# Shaping a minibinder against a Bacteroidota NADH-quinone oxidoreductase

A tryptophan on a target helix was the landmark of this site on NADH-quinone oxidoreductase from Bacteroidota. The site also included strands bearing mixed nonpolar and polar side chains, and a loop rich in arginine and aromatic residues.

Target sequence, possibly one domain of the protein: MNTDEILKNIKDAFVSDVIDILKKSETRVIISIKPSSLLQIAEYVFKKLEFRFIIATANHTKKGFEILYHFSKDEIGLIANLHVVLPVEKPEIESLSNMFSATNWIEREMHELYGIVFKNHPEPKKLISEGNWAEGVYPYRREFK

Starting 70-residue minibinder: SEERRMALSFIFFVIYYSDRIDPDDFRESIKDRADYLKKRGMKDLLKEAIYDYRSYLDDDIFKLLMKLVN

Folding the sequences together gives this model.
Amino acid sequence: MNTDEILKNIKDAFVSDVIDILKKSETRVIISIKPSSLLQIAEYVFKKLEFRFIIATANHTKKGFEILYHFSKDEIGLIANLHVVLPVEKPEIESLSNMFSATNWIEREMHELYGIVFKNHPEPKKLISEGNWAEGVYPYRREFK
Amino acid sequence: SEERRMALSFIFFVIYYSDRIDPDDFRESIKDRADYLKKRGMKDLLKEAIYDYRSYLDDDIFKLLMKLVN
Repeated sequence: MNTDEILKNIKDAFVSDVIDILKKSETRVIISIKPSSLLQIAEYVFKKLEFRFIIATANHTKKGFEILYHFSKDEIGLIANLHVVLPVEKPEIESLSNMFSATNWIEREMHELYGIVFKNHPEPKKLISEGNWAEGVYPYRREFK
Repeated sequence: SEERRMALSFIFFVIYYSDRIDPDDFRESIKDRADYLKKRGMKDLLKEAIYDYRSYLDDDIFKLLMKLVN
């Protein structure tokens, strides 16, 4: 499957959960999805479409907390990014750590730096005990006025 | 390793957020992230990641990253 066929496949499989698709190039795509659909779409991309999970990145923007989950289809050099936006006042999302052990460290970092809550994380104590910061102090949070 | 994953997280943030957020916010964010990772002794890993993903970086972004990590 080429890039366009992969994008159509995902869009058709998750019609109500895909908010937008941005094709930046044949090798770089961003698929904005409902946060509640992250686990099922990530599972589909991993198991059905046979992508490899690479890493996740987060940022605090005017929209809230944005997360990109980076997946690679190495055969065609495609990096497909699942994109979610979380509200700052209730920044919760399902943990991917039961599916991808590599996200354990990444989710811990995001929790420590932003206060994002990863539901059903297999090691919840690691999410709490990492930094030198007091509980509720999140150094990567920003003010926008 | 954790450090290698953090360096990968840094470079992927650069690649995929450089044109998604306000340019000044982006520059401030990557500076803060680079400073944090350098304090953890990760300068060489950051340089390695920048070169490994060179083909994904515009020349202006590459030059900025090399200034930030040196």

All structures and binding outcomes here came from computation, and none was measured. A script made each candidate from the parent sequence, meaning the best design up to that point, and replacements were carried forward only where stated.

## F12Y/D25S

Binder F12, in helix 1, rested against target I54, I55, H70 and I79, while D25, in helix 2, formed a salt bridge with target R142. For the binder in complex with the target, F12Y/D25S was predicted to be an affinity-reducing change. No reliable pose emerged, so contacts could not show whether the added hydroxyl or the lost charge mattered.

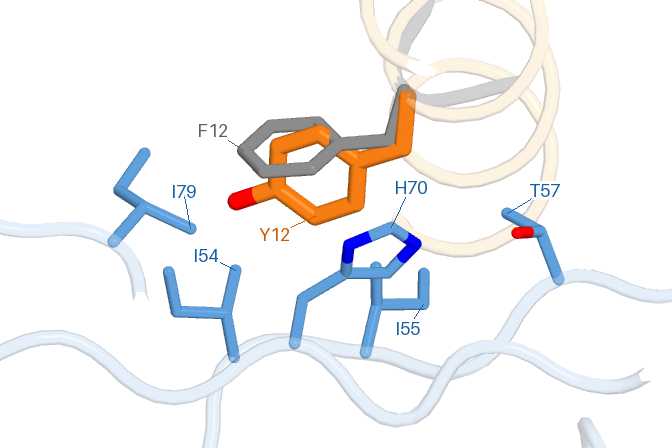
F12Y overlaid on the parent pose near target I54, I55, H70 and I79, with the old side chain gray, the new one orange and target residues blue. In every panel, a dashed line is a polar contact in that particular model; the discussion ignores those that don't recur across predictions.

## D25Q

This candidate put a neutral amide in place of binder D25, the partner of target R142. In silico, its affinity was on par with the parent sequence. Q25 hydrogen-bonded to the backbone of target H60 and lay against F144, while binder Y17 gained a bond to the target T57 backbone. These contacts probably offset the lost salt bridge.

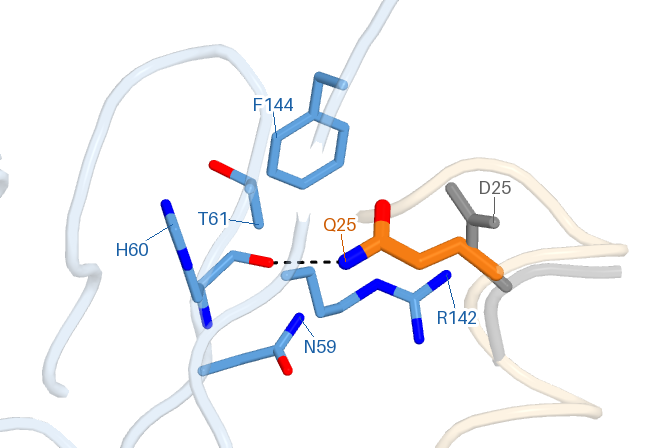
D25Q beside target H60, R142 and F144.

## L8P/R33A

Binder L8, in helix 1, grazed target I54 and I55, and R33, in helix 2, hydrogen-bonded to target Y114 and the A58 backbone. Incorporating L8P/R33A was predicted to reduce affinity. The binder could not be placed with confidence. Proline may have disrupted helix 1, and alanine could not supply arginine's hydrogen bonds, but the effects were not separated.

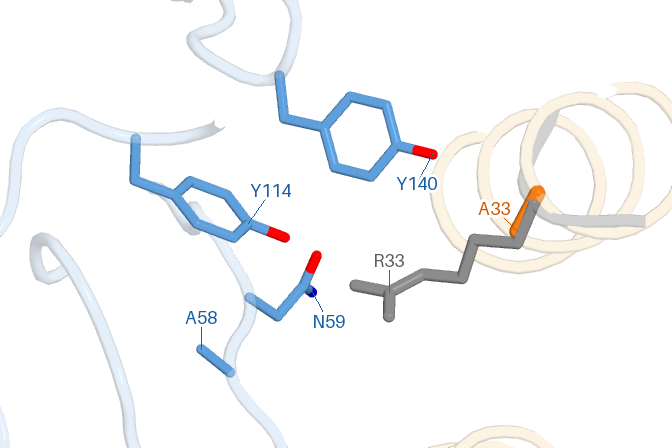
R33A overlaid on the parent pose near target A58, Y114 and Y140.

## R5H/D32E

Binder R5, in helix 1, lay against target W105, whereas D32, in helix 2, had no lasting partner. With the parent sequence as the baseline, R5H/D32E left predicted affinity about level. H5 still met W105, E32 remained unengaged, and binder S29 gained a hydrogen bond to target R142. Both new residues apparently behaved much like the old ones.

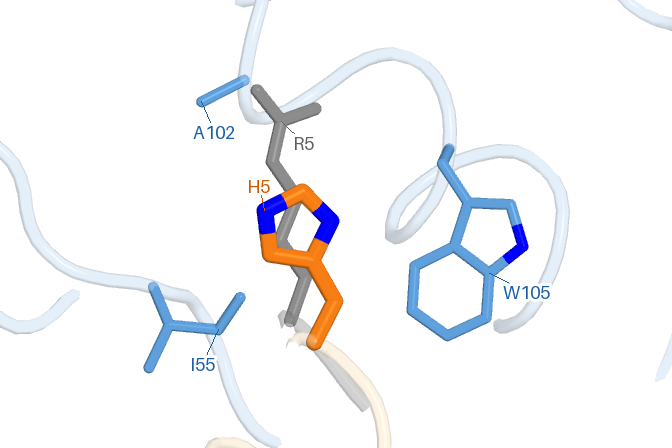
R5H beside target I55, A102 and W105.

## Y16S/Y56W

Binder Y16, in helix 1, touched target R28, L68, H70, I79 and N81, and Y56, in helix 3, also leaned on R28. In the modelled complex, Y16S/Y56W was an affinity-neutral change. S16 hydrogen-bonded to H70, and W56 only brushed R28. New contacts from binder S9 to target E109 and binder Y36 to target P139 may have helped balance the lost packing.

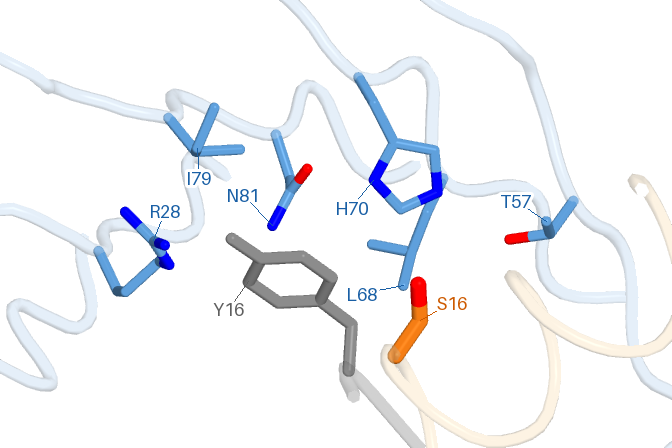
Y16S among target R28, L68, H70, I79 and N81.

## R33M/Y36K

In helix 2, binder R33 bonded to target A58 and Y114, while Y36 lightly touched target Y140. The computed affinity of R33M/Y36K declined relative to the parent sequence. There was no dependable pose to interpret, although methionine's inability to donate those hydrogen bonds and the loss of an aromatic ring were both plausible causes.

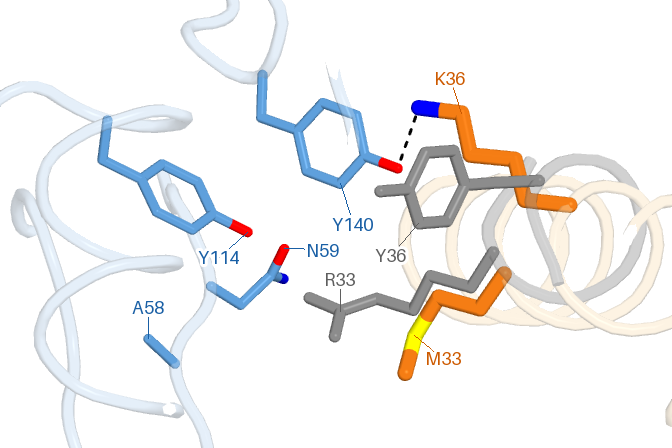
R33M/Y36K near target A58, N59, Y114 and Y140.

## Y17F/D32L

Binder Y17, in helix 1, sat against target N59 and L68 and hydrogen-bonded to the E66 backbone. Binder D32 made no persistent contact. Incorporating Y17F/D32L was predicted to boost affinity, and both replacements were carried forward.

F17 gave up the hydrogen bond but packed across target T57, A58, N59, E66 and L68, and L32 settled against target Y140 and R142. Binder S9 and Y36 also engaged target E109 and P139, respectively. Broader nonpolar packing from both helices was the likely benefit, though neither replacement was tested alone.

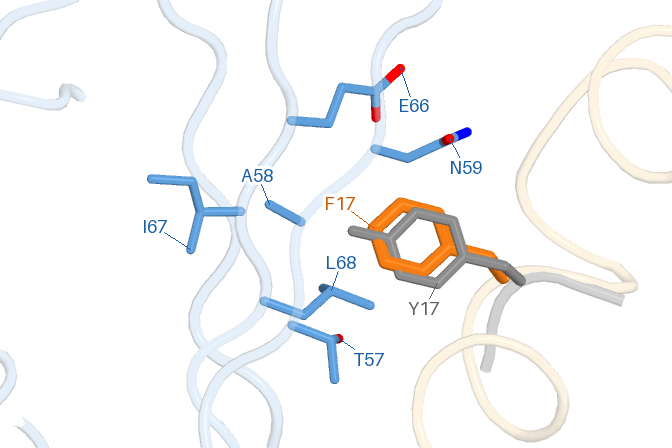
Y17F among target T57, A58, N59, E66 and L68.

## D19K/E28I

Binder D19, in helix 1, formed a salt bridge with target K24, as did E28, in helix 2, with target R142. Against the parent sequence, D19K/E28I sharply lowered predicted affinity. No trustworthy pose was found. Removing two acids that faced basic residues, and reversing one charge, probably spoiled the electrostatic match.

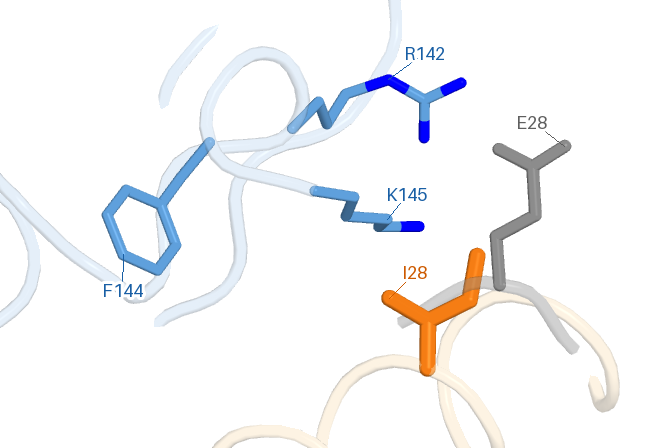
E28I near target R142, F144 and K145.

## Y16F/I21N

Binder Y16 now rested on target H70, and I21, in the loop after helix 1, skimmed target N59, T61 and E66. For the bound complex, Y16F/I21N was computed to be an affinity-enhancing change, and this candidate became the parent sequence.

F16 contacted target I79 as well as H70, while N21 had no steady partner. Some contacts disappeared, including binder D19's salt bridge to target K24 and binder R20's hydrogen bond to target H83. A less polar ring may have suited I79, but the contacts explained the gain only partly.

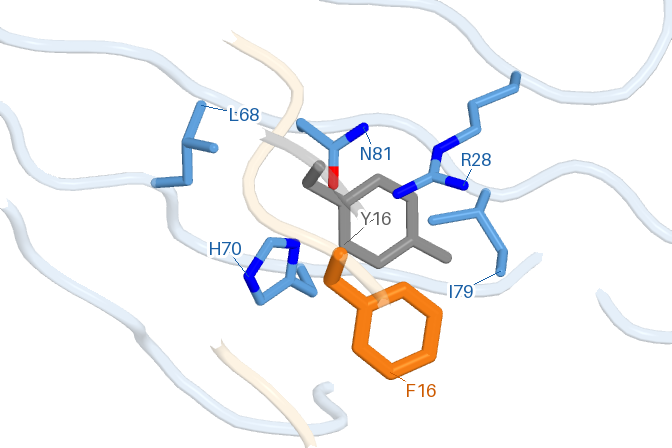
Y16F beside target R28, H70 and I79.

## I15Y/S29E

Binder I15, in helix 1, just reached target R28, and S29, in helix 2, hydrogen-bonded to target N59 and touched R142. In silico, the affinity of I15Y/S29E fell far below that of the parent sequence.

Y15 engaged R28, and E29 formed a salt bridge with R142, but the binder shifted. The bond to N59 vanished, as did binder S9's contacts with target W105 and E109. One or both larger side chains may have been hard to accommodate without displacing the helices.

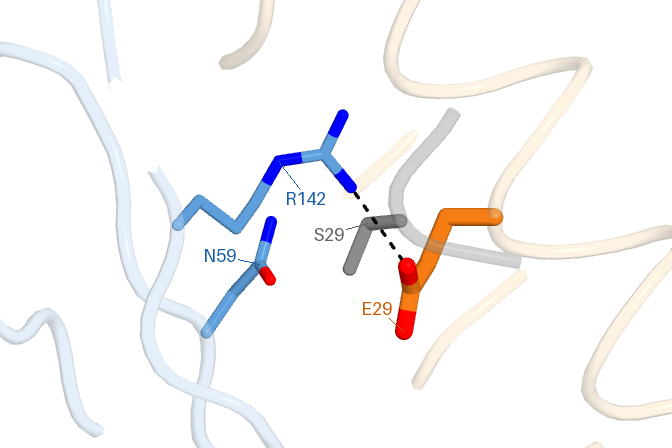
S29E with target N59 and R142.

## F12Y/D25E

Binder F12 lay on target I55, and D25 held target R142 through a salt bridge and a backbone hydrogen bond. Incorporating F12Y/D25E was expected to reduce affinity. Y12 stayed on I55, but E25 turned to target T61 and K62, and binder L32 also lost contact with R142. The longer acid seemed the likelier cause, since it kept the charge without keeping the pairing.

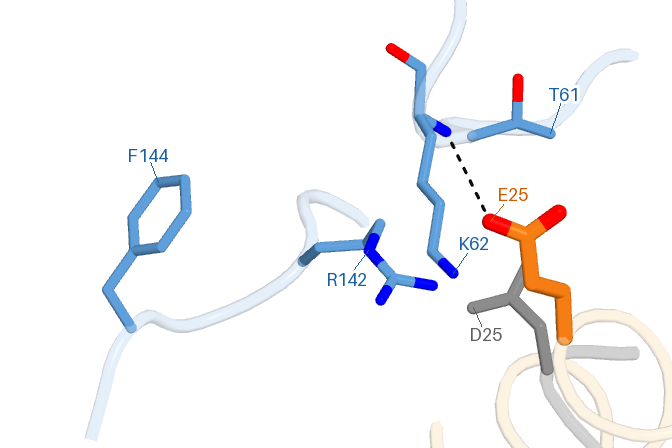
D25E among target T61, K62, R142 and F144.

## F13S/F17W

In helix 1, binder F13 contacted target N59, and F17 covered target T57, A58, N59, E66 and L68. Relative to the parent sequence, F13S/F17W lowered modelled affinity. W17 retained those partners and added a hydrogen bond to T57, whereas S13 only grazed T57 and A58. Losing the F13 ring may have outweighed that addition, although tryptophan's bulk could also have contributed.

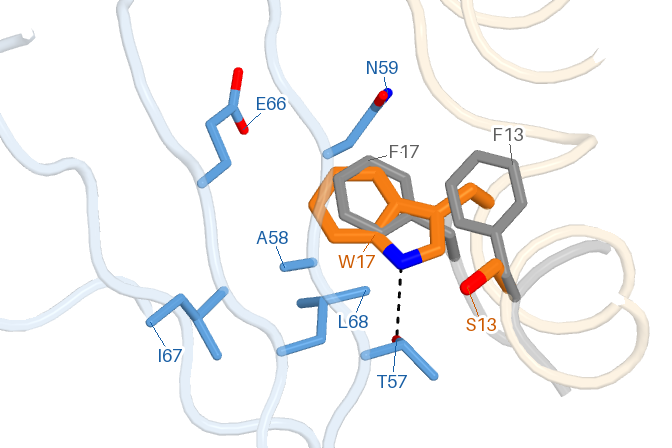
F13S/F17W near target T57, A58, N59, E66 and L68.

## R33Q

Binder R33 hydrogen-bonded to target Y114 and the A58 backbone and leaned on Y140. In the predicted complex, R33Q was an affinity-enhancing change, and it was kept.

Q33 preserved the Y114 bond and Y140 packing without the bond to A58. Binder R20 regained target H83, and binder S29 bonded to target R142. Glutamine probably satisfied Y114 while sparing the interface a bulky, charged group that would be costly to remove from water.

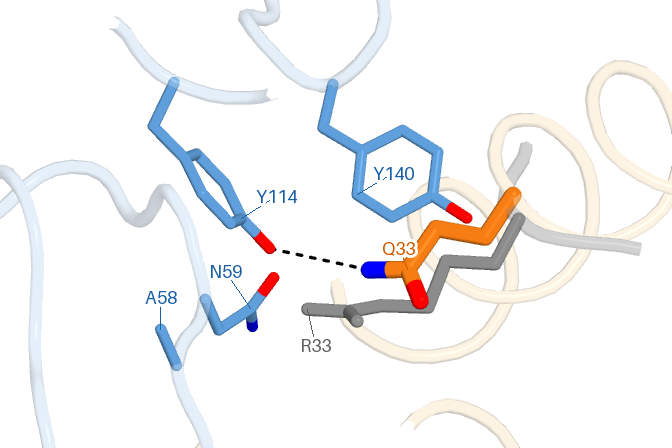
R33Q beside target A58, Y114 and Y140.

## F17M/Q33R

Binder F17 spanned target T57 to N59, E66 and L68, and Q33 engaged target Y114 and Y140. The calculated affinity of F17M/Q33R declined from that of the parent sequence. M17 lost the E66 contact, and R33 recovered its bond to A58. Restoring arginine likely explained at least part of the decline, so methionine's own effect remained uncertain.

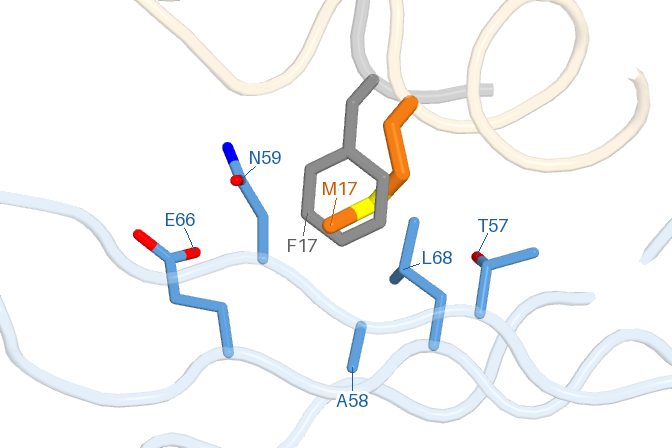
F17M among target T57, A58, N59, E66 and L68.

## R5K/Q33M

Binder R5 rested on target W105, close to the similarly charged R108, and Q33 hydrogen-bonded to target Y114 while touching Y140. Incorporating R5K/Q33M reduced predicted affinity. K5 reproduced arginine's contacts, and M33 kept Y140 but lost the Y114 bond. That missing bond was the likelier cause, given the similar size of methionine and glutamine.

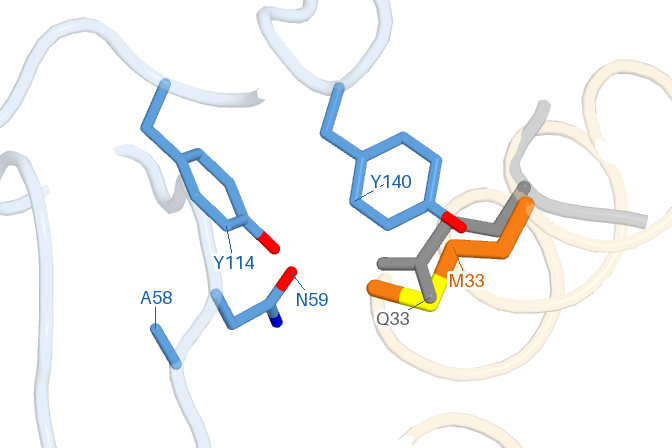
Q33M near target Y114 and Y140.

## S9Q/F12Y

In helix 1, binder S9 hydrogen-bonded to target E109, and F12 contacted target I55. With the parent sequence as the reference, S9Q/F12Y kept computed affinity at baseline. Q9 traded E109 for packing against target I55 and T57 and a bond to the A56 backbone, while Y12 touched target I54, I55 and H70. The cost of burying polar groups may have cancelled the extra contacts.

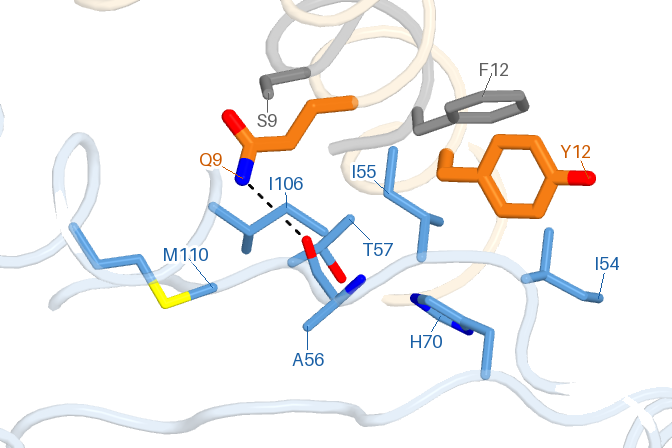
S9Q/F12Y beside target I54, I55, A56, T57 and H70.

## R5M/R20L

Binder R5 lay on target W105 near R108. Binder R20, also in helix 1, touched target I30 and L68, hydrogen-bonded to H83 and paired with E66, but sat close to the positive K63. For the complex, R5M/R20L was predicted to be an affinity-enhancing change, and both replacements were retained.

M5 kept W105, and L20 packed against I30, L68 and H83. Binder F12 and F13 extended their packing, although S9 lost its bond to target E109. Together, the replacements probably preserved useful nonpolar contact while relieving enough charge repulsion to outweigh the lost polar bonds.

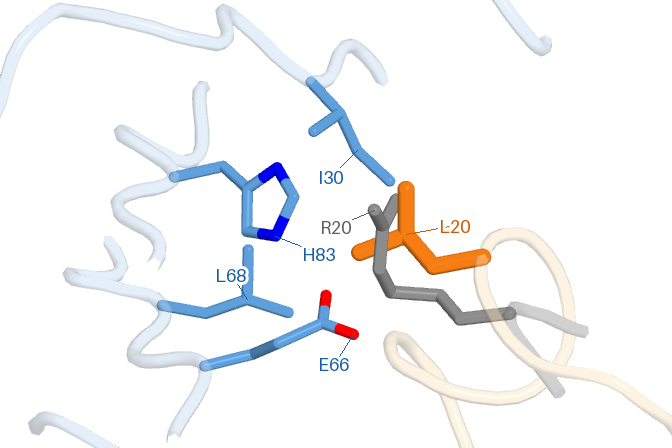
R20L among target I30, E66, L68 and H83.

## F12Y

Binder F12, replaced here on its own, rested against target I54, I55 and H70. In silico, the affinity of F12Y was comparable to that of the parent sequence. Y12 kept the same partners, and binder S9 gained a bond to the target A56 backbone. The hydroxyl appeared tolerated, which pointed toward the D25 replacements as the cause of the earlier paired losses, though those had different parents.

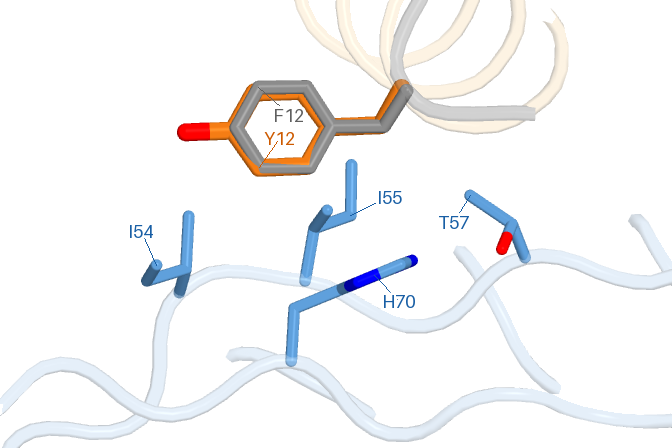
F12Y beside target I54, I55, T57 and H70.

## The resulting design and the target's preferences

The best design combined R5M/Y16F/Y17F/R20L/I21N/D32L/R33Q. It was predicted to bind far better than the starting design, with a confidently modelled interface.

Final sequence: SEERMMALSFIFFVIFFSDLNDPDDFRESIKLQADYLKKRGMKDLLKEAIYDYRSYLDDDIFKLLMKLVN

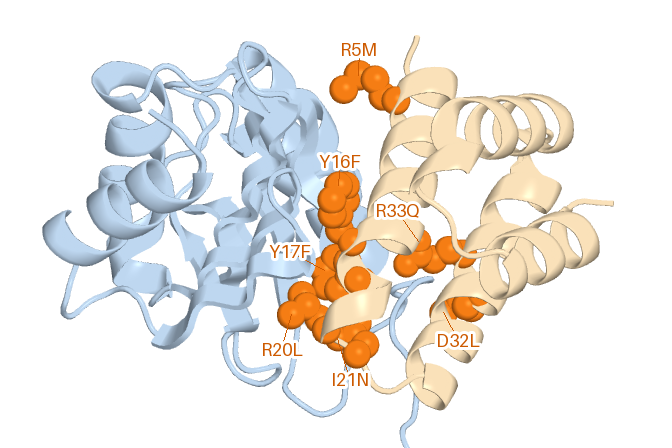
The whole final complex, with the target pale blue, the binder pale orange and side chains that differ from the start as orange spheres.

The predictions favored a largely nonpolar face on binder helix 1. Aromatic rings at 12, 13, 16 and 17 covered the target strands, with phenylalanine or tyrosine acceptable at 12. Methionine at 5 against target W105 and leucine at 20 against target I30, L68 and H83 were jointly preferred to arginines near positive target residues.

On helix 2, the favored design had leucine at 32 against target Y140 and R142, and glutamine at 33 as a neutral hydrogen-bonding partner for target Y114. The latter was the only gain traced to a single replacement. Acids remained at binder 19, 25 and 28, toward target K24 and R142, although glutamine was tolerated at 25. Small, polar S29 bonded to target N59, as did the loop residue N21 in the final model.

Mostly on the evidence of paired replacements, the predictions argued against removing the acids at 19 and 28, enlarging 15 and 29, putting serine or glutamate at 25, losing the ring at 13, placing proline in helix 1, or leaving position 33 unable to hydrogen-bond to target Y114.